Target, a rhodanese-related sulfurtransferase from Actinomycetes: MTTTTSTTPSTSSTDFDTTATEPSAPTVPLVPPAIAGAAVAGGALLVDVRSAGYREKHGELPQAVVVDKPTAAEVVPTLAATDAPVVVICGSEAGSTPVVEALAAIGYTALVHVAGGYPAWKAAGLPTTPGTEDSTDTRAEGAA

Starting nanobody, numbered sequentially along the chain: EVQLVESGGGLVQAGGSLRLSCVASGIGASVNVMAWYRQPPGNERDWVATIILGVPEYADSVKGRFTVSRDNAKNTLYLQMNSLEPEDTATYYCWDYYYDIWGQGTLVTVSS

This is the structural model for those sequences.
């Protein structure tokens, strides 16, 4: 648990030194799907790092650019400048975490990823296209 | 390394307006993922507003009266507070989600 955003404000008696004393390693925010979706609708790049098999089964993101996890730090700079807003989504937070860490390390400063991943995005009613699990004829092929 | 400095607090009559500023400085500083919180005297810190990649959200108690905005060129986050009420009296803090750092706070006192 490294999200220590608890209620520790800077004390007013040490204003000049408190925030500059220790290195603050950046932590890329997990944001609710509603916030991520609004940012994407406003022009943020949505980067989908889910595997092809996951997308086939669970559905596509029509507004996303698909980028393989291992190459994200090479590909994303060809799509957006480091000061551009970027939203990363995977099937889980654990899946998107290494991607956003790699992007932050190369200078992305307007970078977030989606709390609860694609399942939460889909549950929030945001745009998706159906996967094989969503057909009217949902079969054991997707159930295994 | 990143520092946040709030300003613009002061004494204002009920019904009045104030604009708070939060300047982010240092290597890697930005105002893309930020929030405003406030701590009324003798009370816990309360969330006021968040702006994430240009998308604002507000606590119910301030919707319609407060507006969060930013100037990326100046690395400055703003909180415009209109129709102020005595219950808005608090020390206001900005918070950088990305670096998990707080400013020192700026006091707003709303007199009736």
């Amino acid at each position: 648990m490294t999200t220590t955003t608890s209620t520790t404000p800077s004390t007013s008696s040490t204003d000049f030194d408190t925030t500059a004393t220790e290195p603050s390693a950046p932590t890329v925010p997990l944001v609710p799907p509603a916030i991520a979706g609004a940012a994407v609708a406003g022009g943020a790049l949505l980067v989908d790092v889910r595997s092809a098999g996951y997308r086939e089964k669970h559905g596509e993101l029509p507004q996303a650019v698909v980028v393989d996890k291992p190459t994200a730090a090479e590909v994303v700079p060809t799509l957006a400048a480091t000061d551009a807003p970027v939203v990363v989504i995977c099937g889980s937070e654990a899946g998107s975490t290494p991607v956003v860490e790699a992007l932050a390390a190369i200078g992305y400063t307007a970078l977030v990823h989606v709390a609860g991943g694609y399942p939460a995005w889909k549950a929030a009613g945001l745009p998706t296209t159906p996967g094989t699990e969503d057909s009217t004829d949902t079969r054991a092929e997707g159930a295994a | 390394e990143v520092q946040l400095v709030e300003s613009g607090g002061g004494l204002v009559q009920a019904g009045g307006s104030l604009r708070l500023s939060c300047v982010a400085s240092g290597i890697g500083a930005s105002v893309n993922v930020m929030a405003w919180y406030r701590q009324p005297p003798g009370n816990e810190r309360d969330w006021v507003a968040t702006i994430i990649l240009g998308v604002p959200e507000y606590a119910d108690s301030v919707k319609g009266r407060f507006t969060v905005s930013r100037d990326n060129a100046k690395n400055t986050l703003y909180l415009q507070m209109n129709s102020l009420e005595p219950e808005d009296t608090a020390t206001y803090y900005c918070w950088d989600y990305y670096y998990d750092i707080w400013g020192q706070g700026t006091l707003v006192t709303v007199s009736s």

All structures and effects described here are unverified predictions from a structural model, not measurements.

## Mutant 1: Y98E

For the Y98E mutant, the predicted binding affinity declined sharply. In the starting design, Y98 in the binder's CDR3 lay against P26 and P29 in a target loop, and its backbone formed a hydrogen bond with the backbone of target T27. With glutamate there, the model could not place the binder reliably.

Proline rings offer a largely nonpolar surface that suits an aromatic neighbor. A shorter, negatively charged side chain probably covered that surface poorly. The starting design remained the current lead.

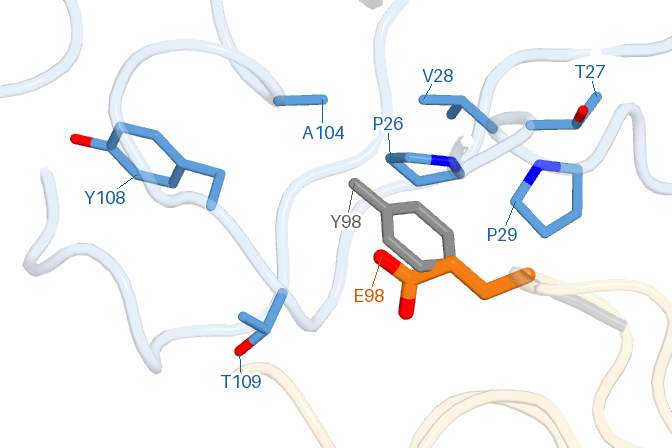
Y98E laid onto the earlier design's pose near target P26, T27 and P29, with the old side chain in gray, the new one in orange and the target's residues in blue. Each close-up shows one of several predicted models, with close polar atoms joined by dashes; some don't hold up in repeat predictions, and the text doesn't count them.

## Mutant 2: D100E

The sequence containing D100E was predicted to bind the target more tightly than the current lead. D100, in CDR3, had only grazed target T5. E100 kept the negative charge and added a methylene group, but made no consistent contact with the target, and the binder settled into a different pose.

The residue's own contacts did not explain the gain, which may have been indirect. D100E was carried forward in the new lead.

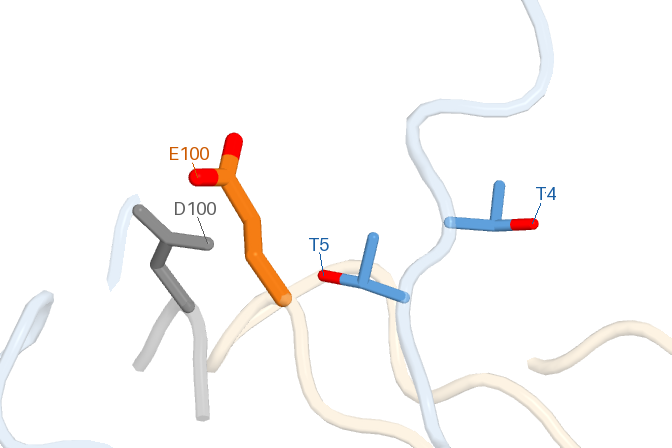
D100E shown with target T4 and T5.

## Mutant 3: N32V

Relative to the current lead, N32V probably bound far worse. N32, in CDR1, had formed a hydrogen bond to the backbone of target T109 and rested against the neighboring A110. The valine mutant gave no dependable model of the complex.

Valine is close to asparagine in size, but it branches nearer the main chain and its side chain cannot form hydrogen bonds. The result suggested that a polar group was useful beside this exposed stretch of target backbone. N32 was kept.

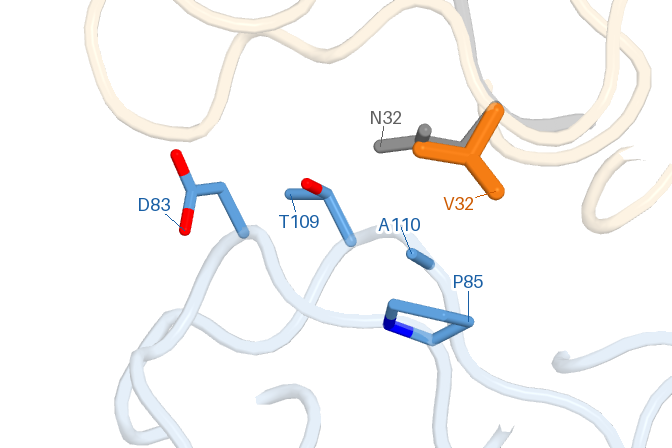
N32V shown with target D83, P85, T109 and A110.

## Mutant 4: Y99F

With Y99F, the modelled complex seemed about as tightly bound as the current lead. Y99, in CDR3, had lain against target P26, and F99 did the same, although the pose shifted.

Phenylalanine is tyrosine without the hydroxyl, so the ring appeared to be the part that mattered for this proline contact. The mutation offered no clear advantage and was not adopted.

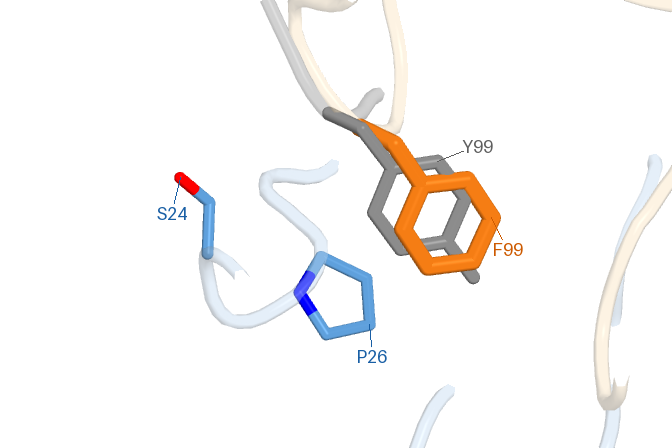
Y99F shown with target S24 and P26.

## Mutant 5: N32L

It would seem from the model that N32L left affinity for the target much lower. The hydrogen bond from binder N32 to the T109 backbone disappeared, along with the contact with A110. In an altered pose, L32 instead touched target P29 and V112.

Leucine resembles asparagine in shape more than valine does, and it found nonpolar partners, yet these did not make up for the change. Both hydrophobic replacements had now fared badly, which supported the inference that the polar amide suited this site. The current lead was unchanged.

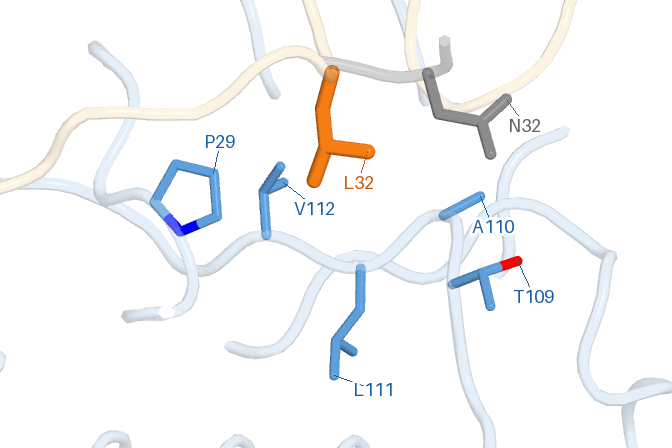
N32L shown with target P29, T109, A110 and V112.

## Mutant 6: G28D

Introducing G28D into the binder lowered its predicted affinity for the target. G28, in CDR1, had made only glancing contact with target T109. D28 had no lasting partner on the target, and the pose moved.

So marginal a contact said little about the cause. Glycine allows backbone conformations that other residues adopt less easily, so aspartate may have disturbed the loop that also carries N32. G28 was retained.

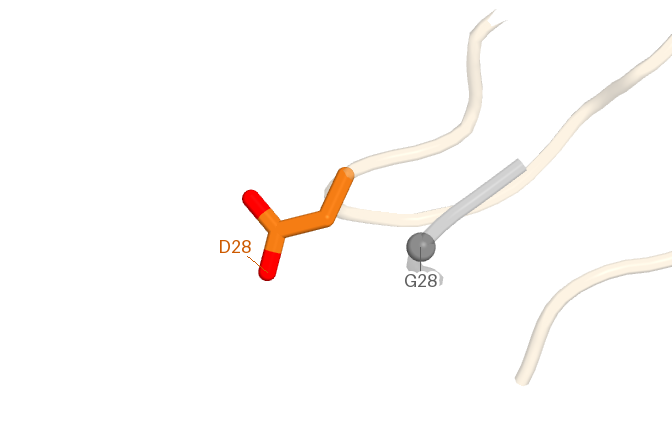
G28D, with no target residue close enough to be drawn.

## Mutant 7: Y99W

For the Y99W mutant, the computed binding affinity improved. Like the tyrosine before it, W99 in CDR3 sat against target P26. The pose shifted, and the adjacent binder residue E100 gained a contact with target T27.

Tyrosine and phenylalanine had performed alike here, so the broader two-ring surface of tryptophan was a plausible source of the gain. It may have covered the proline better or seated CDR3 more favorably along the target loop. Y99W joined D100E in the current lead.

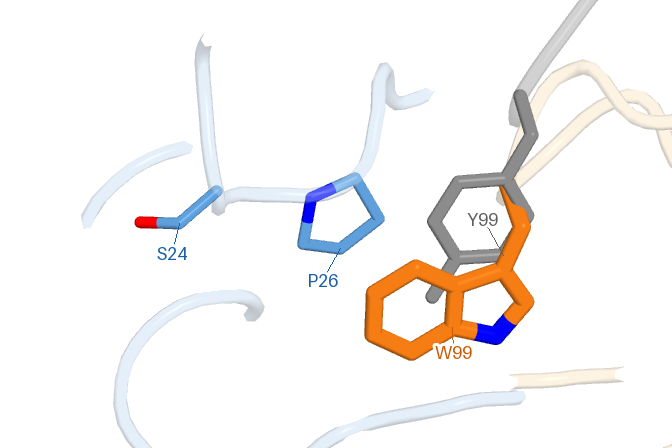
Y99W shown with target S24 and P26.

## Mutant 8: I52L

The sequence containing I52L bound the target more loosely in the prediction. I52, in CDR2, had nestled against target V31 and the helix residue I35. L52 reached the same two residues from a shifted pose.

With the partners unchanged, the contacts alone did not account for the decline. Leucine has the same volume as isoleucine but branches one carbon farther out, so it may have fitted this hydrophobic patch less well. I52 stayed in the current lead.

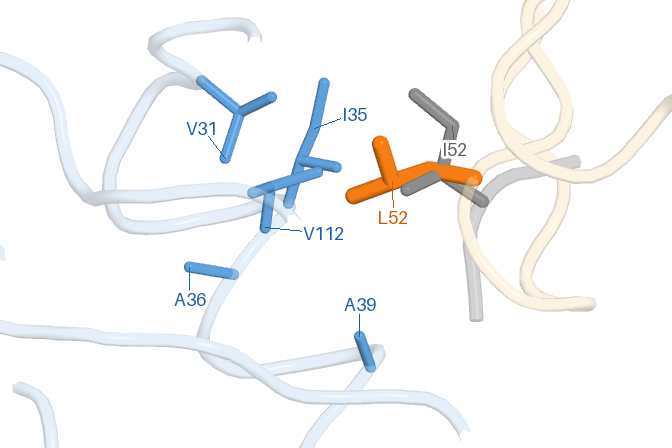
I52L shown with target V31, I35, A39 and V112.

## Mutant 9: S30N

Relative to the current lead, S30N was predicted to bind worse. S30, in CDR1, had formed a hydrogen bond to the backbone of target T109, whereas N30 only brushed that residue. The pose changed, and the binder's Y98 picked up a contact with target T27 while E100 lost its own.

Asparagine can form hydrogen bonds too, but its polar atoms lie farther from the main chain. The short serine hydroxyl probably matched the distance to the target backbone better. The mutation was dropped.

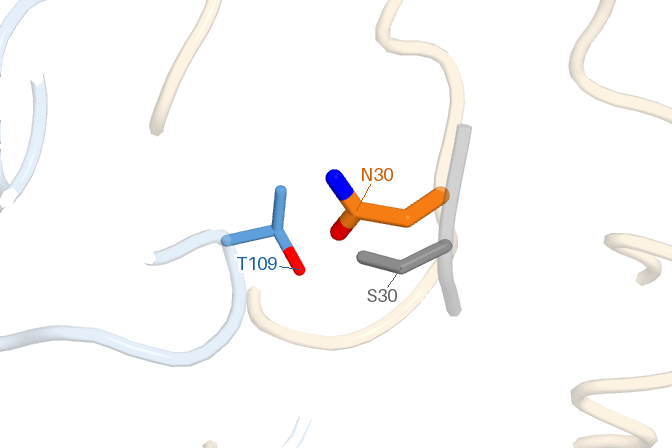
S30N shown with target T109.

## Mutant 10: S30K

With S30K, the predicted complex seemed more loosely bound. Lysine also gave up the hydrogen bond between binder position 30 and the T109 backbone, leaving only a faint contact. Elsewhere, binder V55 lost its contact with target I35, Y98 lost a hydrogen bond to the backbone of target Y108, and E100 parted from target T27.

A neutral amide and a long cationic chain had both done worse than serine, which pointed to size as the likely common problem. The current lead kept S30.

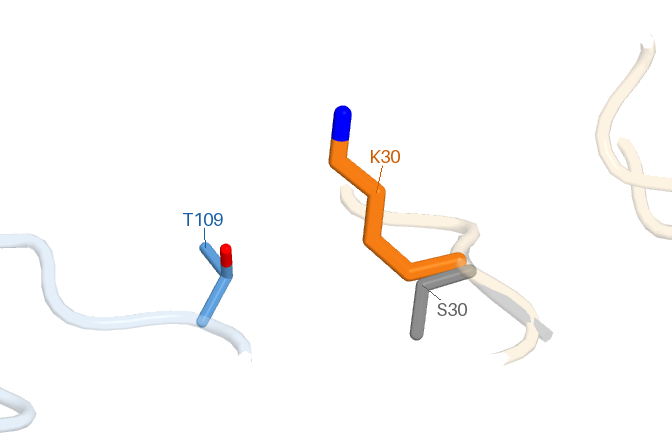
S30K shown with target T109, with the old binder laid onto the new pose.

## Mutant 11: E57N

It would seem that E57N left the modelled affinity for the target far lower. E57, in CDR2, had leaned against I35 on the target helix, and N57 hardly reached it. Binder E100 again lost its contact with target T27.

Although glutamate is charged, its two methylene groups can lie against a hydrophobic side chain, and asparagine has only one. Lost reach was therefore a reasonable explanation, though the mutation also removed a negative charge and the two effects could not be separated. E57 was retained.

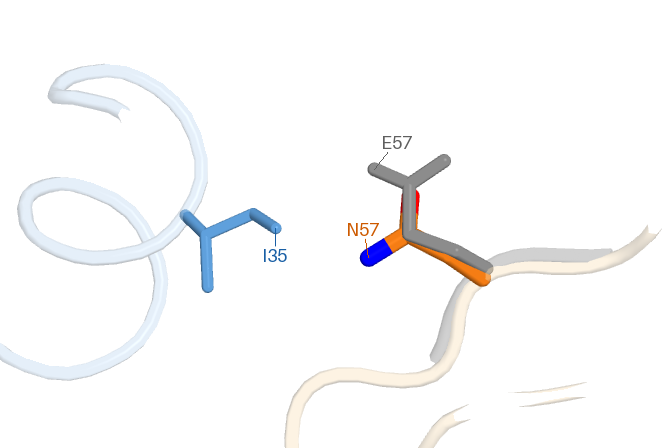
E57N shown with target I35.

## Mutant 12: I52V

Introducing I52V into the binder kept its predicted affinity roughly where it was. V52 preserved the CDR2 contacts with target V31 and I35. As the pose shifted, binder Y98 exchanged its hydrogen bond to the backbone of target Y108 for bonds to the backbones of T109 and L111.

Valine and isoleucine both branch at the beta carbon, and leucine does not. The shared shape therefore appeared to matter more than isoleucine's extra carbon. With no clear gain, the current lead kept I52.

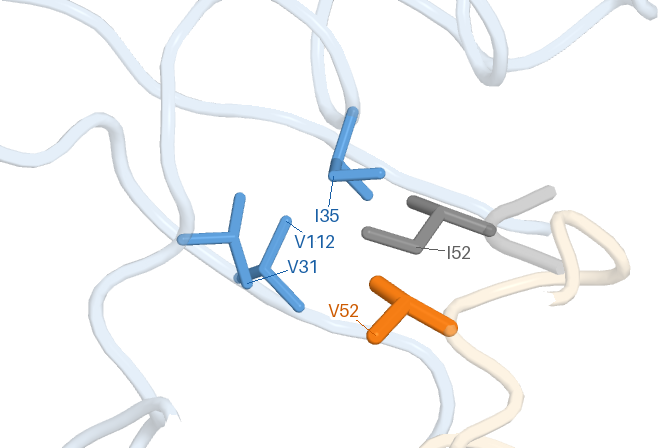
I52V shown with target V31, I35 and V112.

## Mutant 13: L53Y

For the L53Y mutant, the predicted binding affinity fell steeply. L53, in CDR2, had sat among target A39, P85, A110 and V112, a nonpolar cluster where a helix, loops and a strand come together. With tyrosine in its place, no trustworthy binding arrangement emerged.

The longer, rigid ring was probably too large for this space, and its hydroxyl would have been poorly served by those side chains. L53 remained in the current lead.

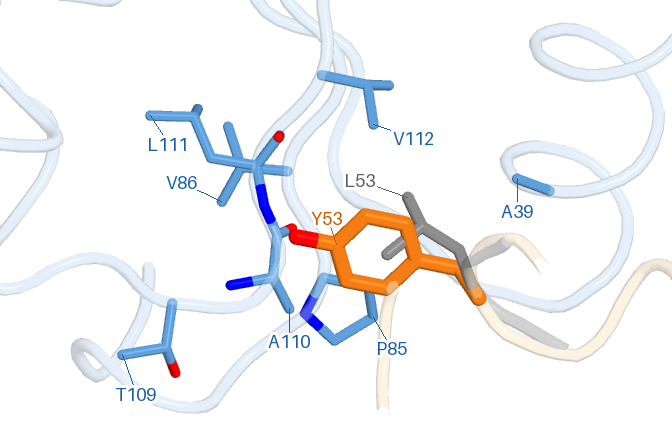
L53Y laid onto the earlier design's pose, shown with target A39, P85, A110 and V112.

## Mutant 14: Y98R

The sequence containing Y98R was predicted to bind the target much more tightly. In the current lead, Y98 in CDR3 had touched target P26, V28 and T109, paired with T27 backbone to backbone, and formed a hydrogen bond to the Y108 backbone. R98 kept the P26 and T109 contacts and the T27 pairing, let go of V28, and bonded to the backbone of T109 instead of Y108.

Arginine combines an aliphatic stem, which can lie along a proline, with a flat guanidinium group well suited to backbone carbonyls. That combination probably let it bridge the two target loops more effectively than tyrosine. Binder S30 lost its hydrogen bond to T109 and E100 lost its contact with T27, so neither was essential in this setting. Y98R was carried forward in the new lead.

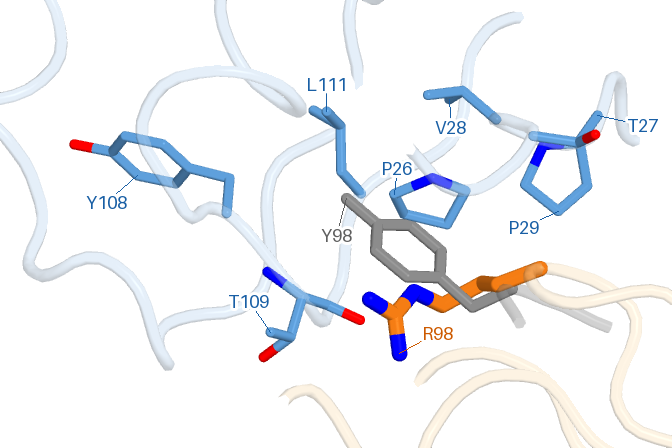
Y98R shown with target P26, T27, V28, Y108 and T109.

## Mutant 15: R98K

Relative to the current lead, R98K was expected to bind far worse. In a shifted pose, K98 retained only the contact with target P26. The backbone pairing with T27 was gone, as were the contact and hydrogen bond with T109.

Positive charge alone was evidently not enough. Lysine is shorter than arginine and lacks the flat end group that both arginine and tyrosine offer, so it probably could not hold the two loops at once. R98 was kept.

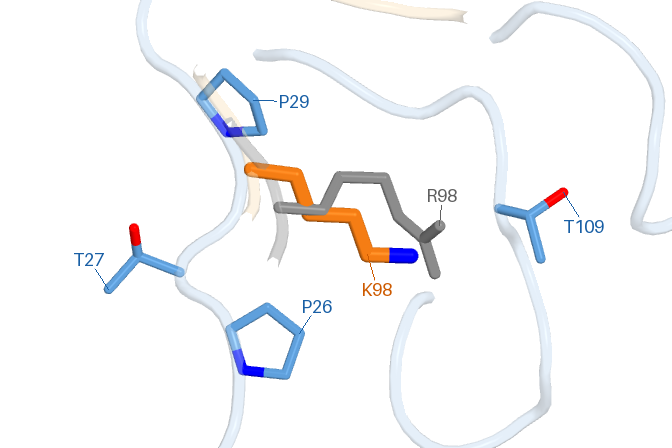
R98K shown with target P26, T27, P29 and T109.

## The resulting design

The best design overall carried Y98R, Y99W and D100E, all in CDR3: EVQLVESGGGLVQAGGSLRLSCVASGIGASVNVMAWYRQPPGNERDWVATIILGVPEYADSVKGRFTVSRDNAKNTLYLQMNSLEPEDTATYYCWDYRWEIWGQGTLVTVSS

It was predicted to bind far better than the starting nanobody, and its interface was modelled with confidence. In that complex, binder W99 extended over target P23 and A25 as well as P26.

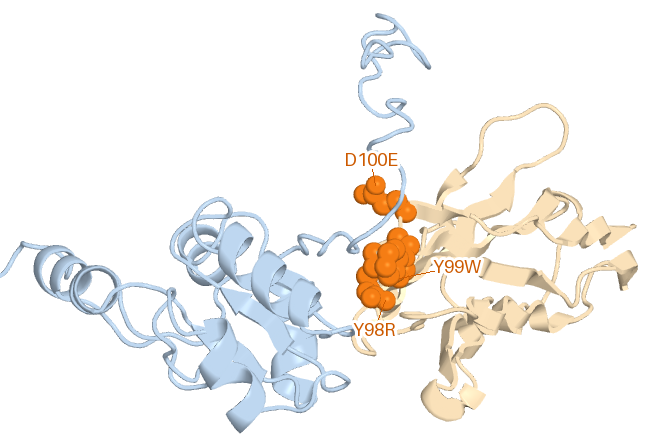
The whole final complex, with the target in pale blue, the binder in pale orange and the side chains that differ from the start as orange spheres.

## What this target wants from a binder

Along the target's proline-rich loop, the predictions favored arginine at binder position 98, lying against P26, pairing with the T27 backbone and reaching the backbone of T109. Tyrosine was workable there, while glutamate and lysine were strongly disfavored. Position 99 did best with the large aromatic surface of tryptophan. Glutamate was preferred to aspartate at 100, for reasons the contacts did not reveal.

On the hydrophobic face, the predictions favored a beta-branched isoleucine or valine over leucine at binder position 52, against target V31 and I35. They favored leucine over a bulky tyrosine at 53, among target A39, P85, A110 and V112, and glutamate over the shorter asparagine at 57, beside I35. Binder V33 against target P29, and binder V55 against target I35, A38 and A39, completed this surface but were never varied.

Near target T109 and A110, the predictions favored leaving CDR1 small or polar, with G28, S30 and N32. The changes to avoid there were aspartate at 28, longer side chains at 30 and, above all, hydrophobic replacements at 32.